Tuning a minibinder against an SMP-30/gluconolactonase/LRE family protein

The starting design is an 85-residue minibinder of strands and helices, and the model cannot place it on its target with any certainty. That target is an SMP-30/gluconolactonase/LRE family protein from Bradyrhizobium, possibly just one domain of it. All structures and changes in binding described here are computed, and none is measured at the bench.

Target sequence: MTNGIDLSPEGVTLYVSESNSRQVWAYRLDGSKLLDPRLIRGFADFEVDGLRTDVDGRIYLARLSAGTIAVIGADGSLEREIPLRGKEPTNLTFGGPDGKTVFVTQKDGGFIEAFRVGRPGREPCLQMPRIC

Starting binder sequence: EEDIIFAIRINGKLIFEMSDNGTHHPISVKYMLELIKEIGGEKADEESFEKLFEKLKKEYGMTDEQAENFLSIYLLIYFNNLSLF

Structure prediction before any mutation:
């Protein structure tokens, strides 16, 4: 079951999270077609949910039940895992005036938490080019 | 630490607060959904976002930063179809 979807900074790669298999996949976009599927990274435990990319191509991935946001390079390397207050993150977005605040939805307790990152999200950068 | 990055207050009530060390006061999704309905934000298109931004500043006393942070949270809730309440 696909829960997370976002684009690479250059807009030619689509990243998708597969919750049941605990995997992140990449597809090459060609018009409306998704081509050349490539496994970015799988996890041995806990499910995965929403994902978003930053301007440098890092994939931020909600790790349901792990209580973390995994930061994955486009090459599949796990750069870090950011602990959260809640244990059940479902989705995230980049926001704030500089695009460097990550807001996370938590399934348990029905709340939103946030943390700061060093690089803005891809989407805020497109809307506010000066923050790139 | 003493450097609160931002806080959101509505009618004097602290709704959200964070620093470089993380979230000090998380926001209730239920409360956000009630606020979105109250301010008429369920019609989320580009034109309505500009009107919502100005409404948050003019009617709720938000700074530019507060309004931008509120809208980031609003978009997260709206486009992710969070039906928690």
């Amino acid at each position: 079951m696909t829960n997370g979807i976002d684009l690479s900074p250059e807009g030619v790669t689509l990243y998708v999270s597969e919750s049941n298999s605990r995997q992140v996949w990449a597809y090459r976009l060609d018009g409306s077609k998704l081509l050349d599927p490539r496994l970015i990274r799988g996890f041995a435990d806990f499910e995965v949910d929403g994902l978003r990319t930053d301007v440098d191509g890092r994939i931020y991935l909600a790790r349901l039940s792990a209580g973390t946001i995994a930061v994955i390079g486009a090459d599949g390397s796990l750069e870090r895992e950011i602990p959260l207050r809640g244990k059940e993150p479902t989705n995230l977005t980049f926001g704030g005036p500089d695009g460097k605040t990550v807001f996370v939805t938590q399934k348990d307790g029905g709340f939103i938490e946030a943390f700061r990152v060093g690089r803005p999200g891809r989407e805020p950068c497109l809307q506010m080019p000066r923050i790139c | 630490e003493e450097d609160i990055i931002f806080a959101i207050r509505i009618n004097g009530k602290l709704i959200f607060e964070m620093s470089d060390n993380g979230t000090h006061h998380p926001i209730s999704v239920k409360y956000m959904l009630e606020l979105i309905k109250e301010i008429g934000g369920e019609k989320a298109d580009e034109e309505s976002f500009e009107k919502l931004f100005e409404k948050l500043k003019k009617e709720y006393g938000m700074t530019d930063e507060q309004a931008e942070n509120f809208l980031s949270i609003y978009l997260l809730i709206y486009f992710n179809n969070l039906s928690l309440f």

Each candidate adds mutations to the baseline, the best binder so far, and is compared with it. Mutated residues always belong to the binder.

The first candidate has glutamine in place of His25 and leucine in place of Pro26, and is predicted to improve binding greatly. A defined complex now appears. In the binder's third strand, Gln25 makes a backbone hydrogen bond with target Ala114, while Leu26 lies against target Arg85, Phe111 and Glu113. Proline lacks a backbone NH and suits strands poorly, so removing it may help the two proteins pair strand to strand, though neither mutation is tested alone. Both enter the baseline.

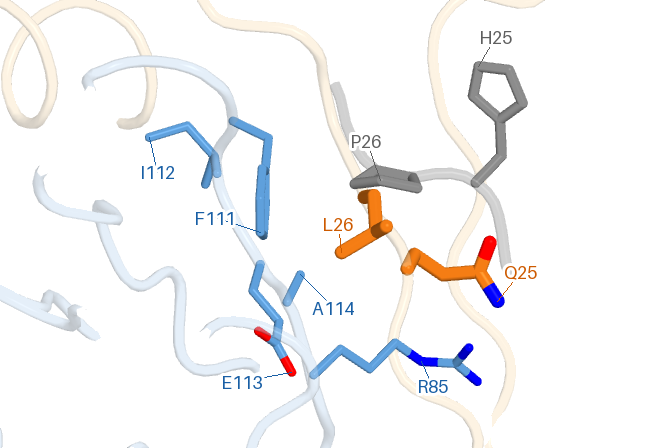
Gln25 and Leu26 near target Arg85, Phe111, Glu113 and Ala114, with old side chains gray, new ones orange and target residues blue. Dashes in these pictures mark polar contacts in a single prediction; only those that persist from model to model count as bonds in the text.

Tryptophan in place of Ser28, in the same strand, is strongly disfavored by the calculation. The serine only grazes target Gly110 and Phe111, and with tryptophan the binder has no reliable placement. Such a large ring may not fit beside the paired strands.

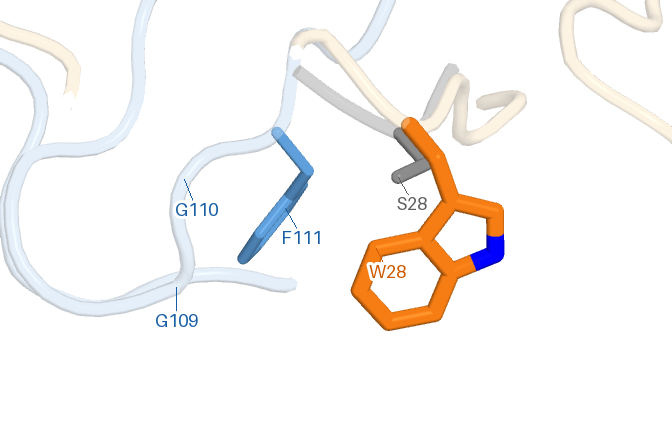
Tryptophan at position 28, with target Gly109, Gly110 and Phe111.

Combining tyrosine in place of Leu26 with lysine in place of Glu68 is predicted to impair binding severely. Leu26 had rested on target Arg85, Phe111 and Glu113, and Glu68, in the third helix, had brushed target Met128. The complex becomes uncertain. Tyrosine may be too bulky for the leucine's site, but the lysine could also contribute.

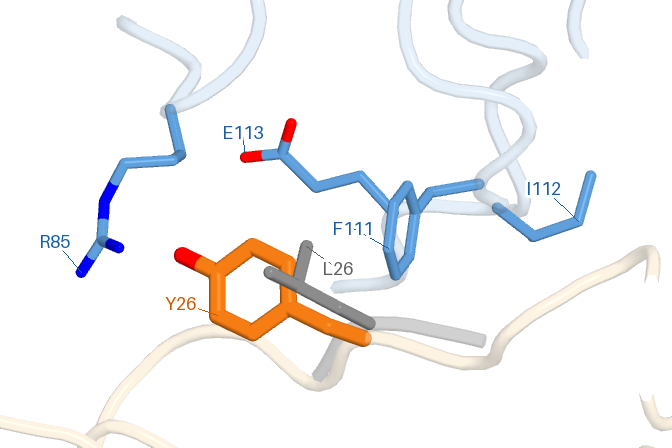
Tyrosine at position 26, with target Arg85, Phe111, Ile112 and Glu113.

With glutamate in place of Asp20 and threonine in place of Leu75, the candidate is heavily disfavored. The baseline's Asp20, in a loop, forms a salt bridge with target Arg116, while Leu75, in the third helix, has no consistent target partner. The model no longer settles on a complex. A longer acid could misalign the bridge, or threonine could weaken the helix.

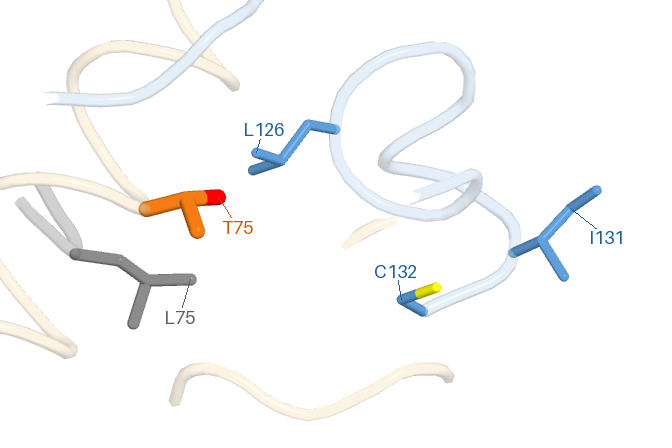
Threonine at position 75, with target Leu126, Ile131 and Cys132.

Arginine in place of Glu68 is predicted to improve binding. Where glutamate skimmed target Met128, arginine lies along Ile131 and Cys132 at the end of the target chain. Binder Glu46 also gains a salt bridge with target Arg130. The longer side chain plausibly helps hold this tail against the binder's helices, and Arg68 is carried forward.

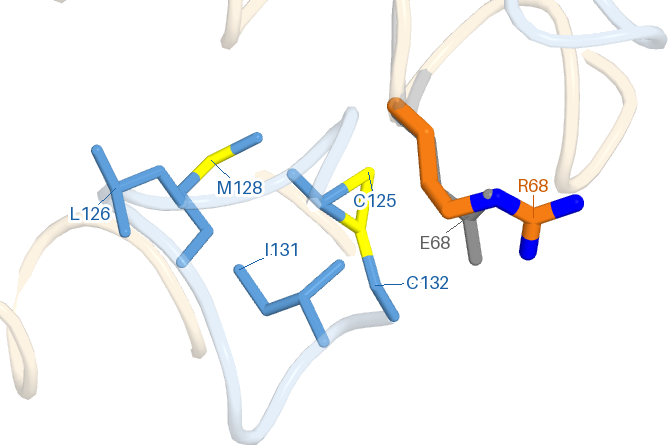
Arginine at position 68, with target Met128, Ile131 and Cys132.

The calculation disfavors tyrosine in place of Phe16, in the second strand. Phenylalanine sits against target Phe103 and Ala114, whereas tyrosine keeps no stable target contact. Binder Ile5 and Phe6 also leave target Pro97 and find other partners. The added hydroxyl is probably unwelcome on this nonpolar patch.

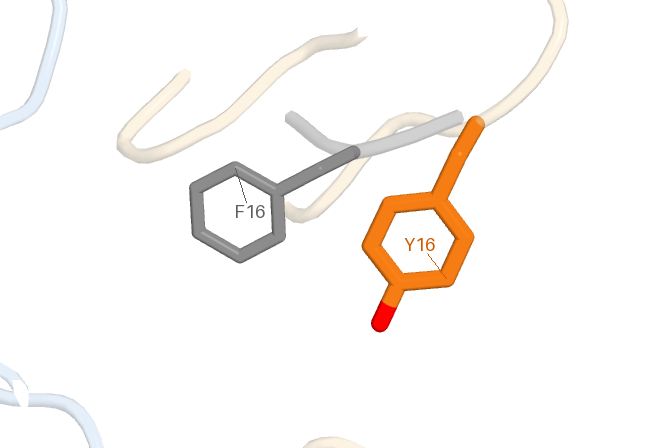
Tyrosine at position 16, with the old binder laid onto the new pose and no target residue close enough to draw.

Tryptophan in place of Phe53, in the second helix, is predicted to impair binding. The ring moves from target Ile131 to Arg130, and that arginine trades its salt bridge with binder Glu46 for one with Glu54. Binder Leu71 also loses target Met128. The larger ring seems to rearrange the tail at the expense of its nonpolar contacts.

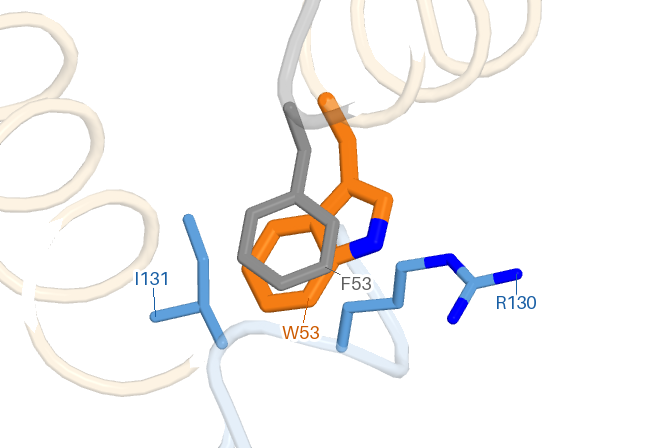
Tryptophan at position 53, with target Arg130 and Ile131.

A candidate with valine in place of Ile27 is strongly disfavored. Both residues make the third strand's backbone hydrogen bond with target Ile112, but only isoleucine also nestles against that residue. Valine is just one carbon smaller, which suggests that strand pairing needs close side-chain packing as well.

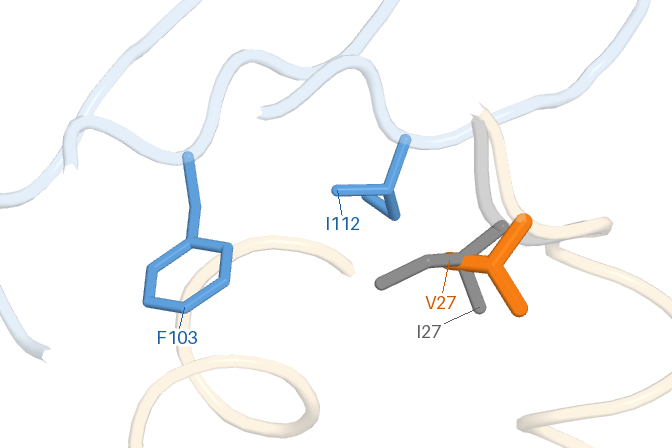
Valine at position 27, with target Phe103 and Ile112.

Tyrosine in place of His24 brings a large predicted impairment of binding. From the loop before the third strand, histidine touches target Leu84, Arg85, Glu113 and Phe115, hydrogen bonding to Glu113 and, through a backbone bond, to Arg85. With tyrosine, no dependable complex emerges. The longer ring probably cannot reproduce histidine's compact, polar fit.

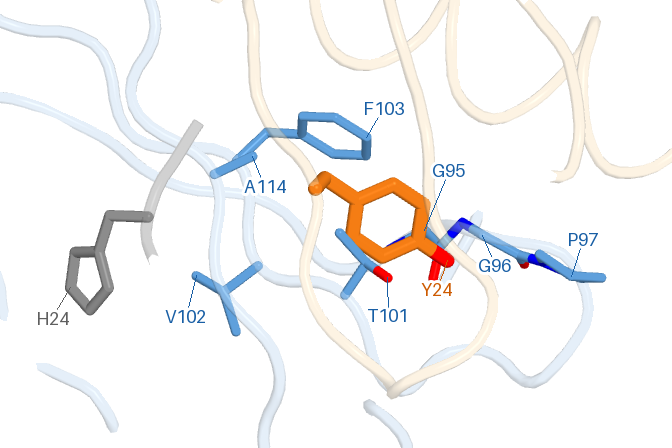
Tyrosine at position 24, with the variant laid onto the earlier design's pose and target Pro97, Thr101, Phe103 and Ala114 among the residues drawn.

Tyrosine in place of Ser28 is also sharply disfavored by the calculation. The ring makes fuller contact with target Phe111 than serine does, but the whole binder shifts. Its Ile5 loses target Pro97 and Arg116, and its Phe6 loses Gly96, while new contacts form elsewhere. As with tryptophan, bulk here appears incompatible with the baseline's position.

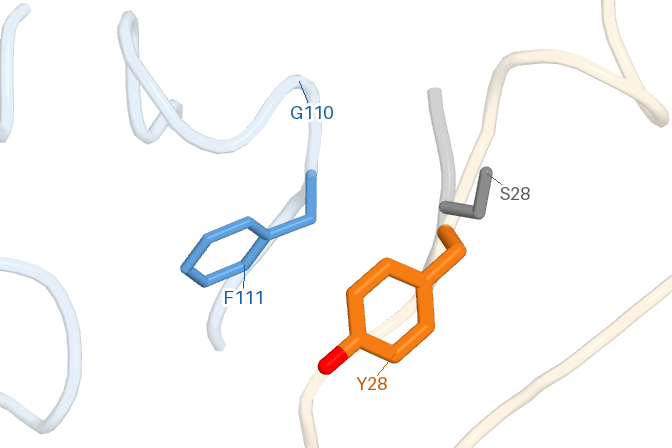
Tyrosine at position 28, with target Gly110 and Phe111.

The calculation favors arginine in place of Lys30, in the first helix. Both side chains are positive and both merely brush target Gly110, so the contacts do not explain the gain. Arg30 joins the baseline.

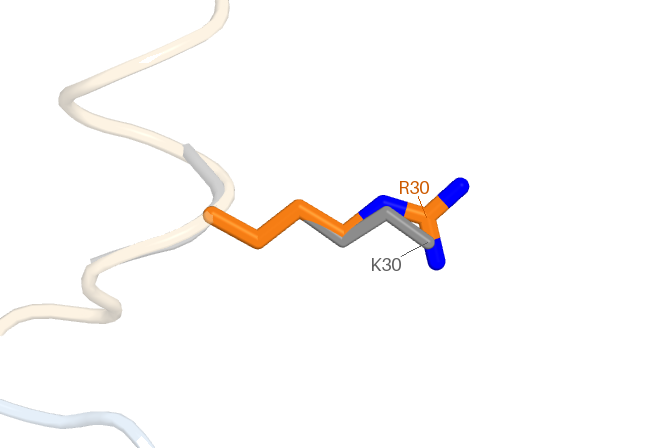
Arginine at position 30, with no target residue close enough to draw.

Leucine in place of Ile73, in the third helix, is predicted to impair binding. It keeps the contact with target Phe103 and adds Ile112. However, binder Val29 loses Ile112, Leu76 loses target Asn91, and Asn80 swaps its hydrogen bond from target Thr90 to Asn91. The differently branched side chain may unsettle its neighbors.

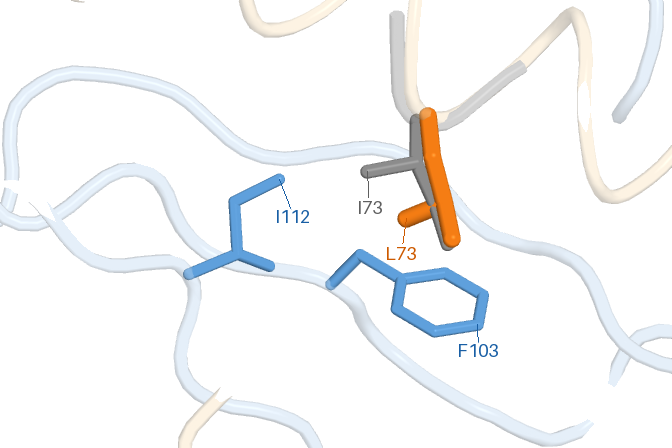
Leucine at position 73, with target Phe103 and Ile112.

Aspartate in place of Met18, in the second strand, leaves predicted binding essentially unchanged. Methionine spans target Thr101, Ala114, Phe115 and Arg116. Aspartate gives up Ala114 and Phe115 but makes a hydrogen bond with Thr101 and a salt bridge with Arg116. Polar gains seem to offset lost packing, and the baseline keeps methionine.

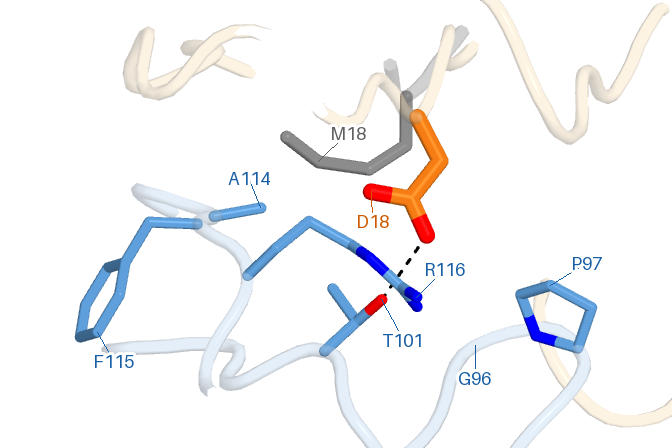
Aspartate at position 18, with target Thr101, Ala114, Phe115 and Arg116.

Arginine in place of Phe49, together with glutamate in place of Asp64, is strongly disfavored. In the second helix, Phe49 lightly touches target Ile131, and arginine adds only a glancing contact with Gln127. Position 64, in the third helix, has no lasting target contact either way. Binder Phe6 loses target Gly96, Pro97 and Thr101, hinting at a wider disturbance that this pair alone cannot assign to either mutation.

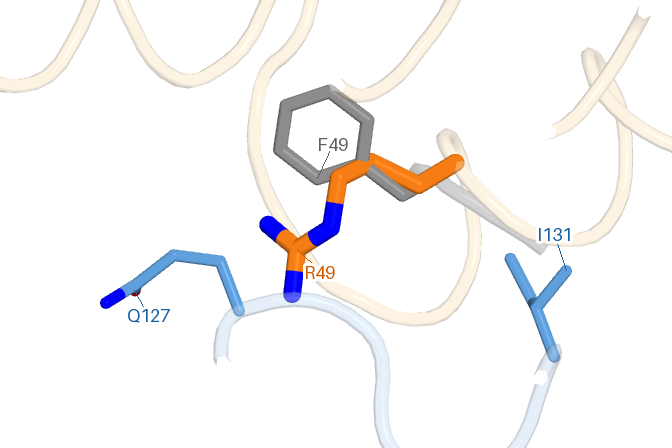
Arginine at position 49, with target Gln127 and Ile131.

Pairing aspartate in place of Met18 with leucine in place of Ile73 is neither favored nor disfavored. Asp18 again bonds with target Thr101 and Arg116, and Leu73 again touches target Phe103 and Ile112. Binder Leu76 gains Ile112, while Ile5 and Phe6 lose some contacts. The cost of Leu73 alone is not seen here, so the effects may not simply add. Neither mutation is kept.

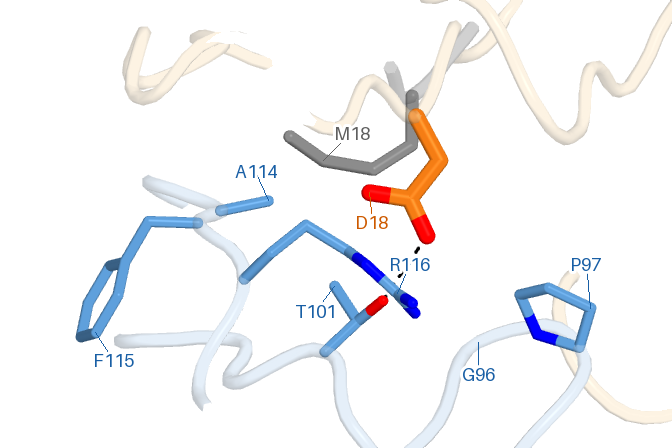
Aspartate at position 18 in the double mutant, with target Thr101, Ala114, Phe115 and Arg116.

Asparagine in place of Ser28 and glutamine in place of Phe79 are together predicted to impair binding. Asn28 still grazes target Gly110 but no longer Phe111. In the third helix, the aromatic contact of Phe79 with target Gln127 gives way to a hydrogen bond. That bond may be a poor trade for the ring, although Asn28 could share the blame.

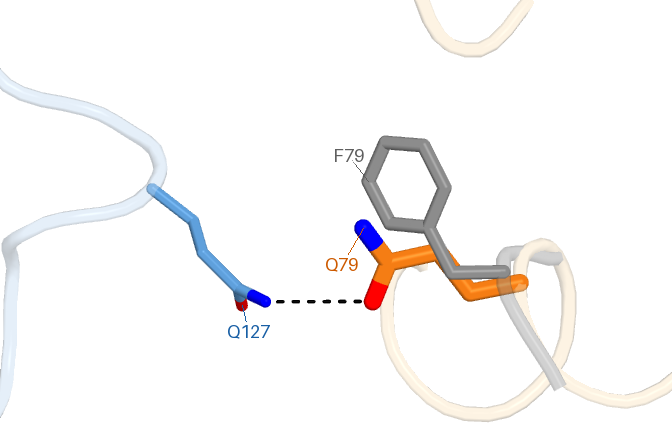
Glutamine at position 79, with target Gln127.

The calculation strongly disfavors valine in place of Leu26 combined with leucine in place of Asn80. Leu26 had covered target Arg85, Phe111 and Glu113, and Asn80, in the third helix, had hydrogen bonded to target Thr90 and Thr105. The binder's placement becomes unreliable. Valine has less reach and leucine's side chain cannot hydrogen bond, so either could be responsible.

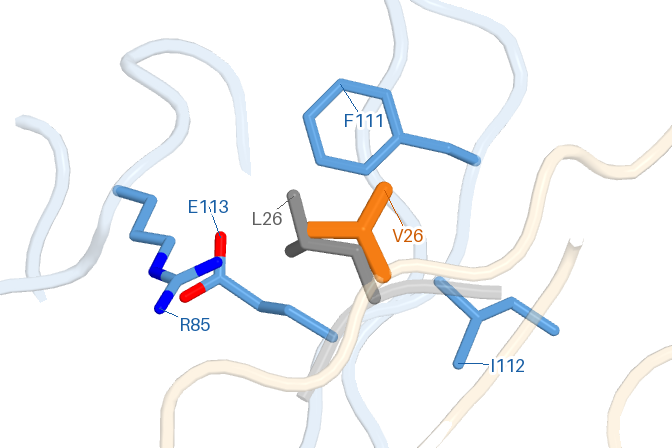
Valine at position 26, with target Arg85, Phe111, Ile112 and Glu113.

Valine in place of Glu65 is predicted to impair binding substantially. Both residues touch target Pro97, but farther along the third helix Leu75 loses target Met128 and Phe79 loses target Gln127. Valine suits helices poorly and may alter how this one lies, though the local contact offers no explanation.

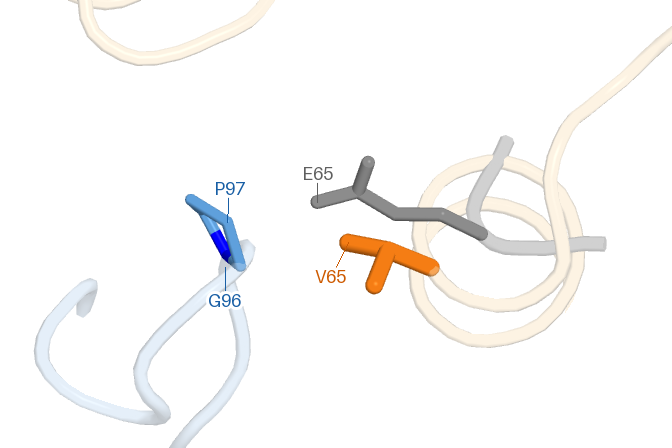
Valine at position 65, with target Gly96 and Pro97.

Arginine in place of Phe49, on its own, is heavily disfavored. It exchanges a light touch on target Ile131 for a hydrogen bond to the backbone of target Gln127. Meanwhile binder Phe16 loses target Ala114, Leu75 loses Gln127, and Asn80 loses its bond to target Thr90. This mutation therefore suffices for a large penalty without Glu64, perhaps because Phe49 supports the binder's own core.

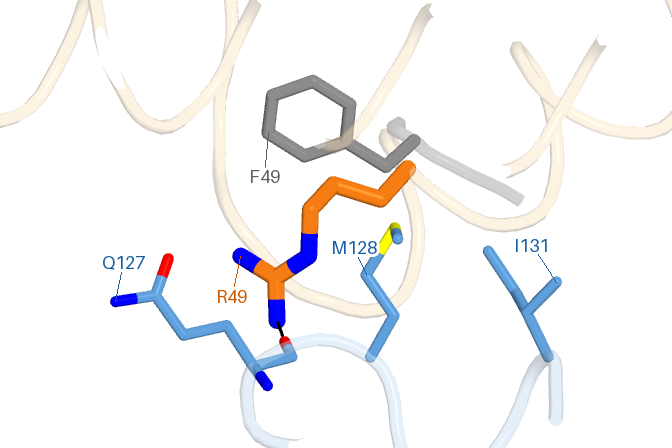
Arginine at position 49, with target Gln127, Met128 and Ile131.

The best design overall carries Gln25, Leu26, Arg30 and Arg68. It is predicted to bind far better than the starting design, and its modelled interface is well defined.

Final binder sequence: EEDIIFAIRINGKLIFEMSDNGTHQLISVRYMLELIKEIGGEKADEESFEKLFEKLKKEYGMTDEQARNFLSIYLLIYFNNLSLF

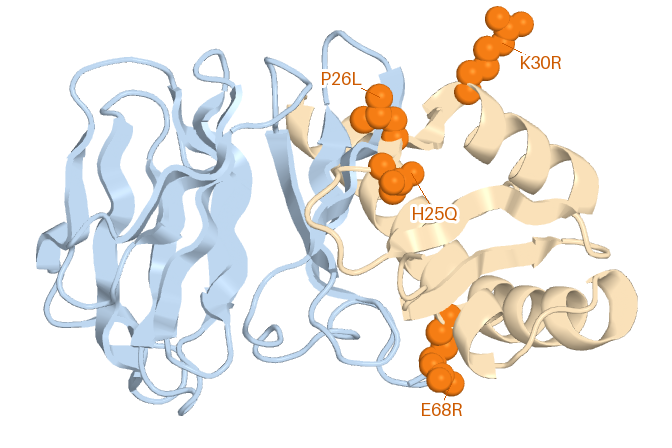
The final complex, with the target pale blue, the binder pale orange and side chains that differ from the start as orange spheres.

For this target, the predictions favor a binder that pairs its backbone with target Gly110, Ile112 and Ala114, here through Val29, Ile27 and Gln25. Along that stretch they favor histidine at 24 facing target Glu113, isoleucine at 27 against target Ile112, and a small residue at 28. Leucine fits at 26, although it is only ever changed alongside another position.

The target's nonpolar surface around Phe103 is best matched by binder Phe16 and Ile73, with Phe6 and Leu76 also covering it. Binder position 18 accepts methionine or aspartate. At the margins, binder Asp20 pairs with target Arg116, and Asn80 with target Thr90 and Thr105. The target's tail is held by binder Arg68, Phe53, Leu71, Leu75 and Phe79, with the acidic Glu46 and Glu50 meeting target Arg130. Arginine is also favored at 30, for unclear reasons.

The predictions argue against large aromatics at binder position 28, tyrosine at 16 or 24, tryptophan at 53, valine at 27 or 65, and arginine at 49. They favor keeping the whole interface seated over adding a local contact that dislodges others.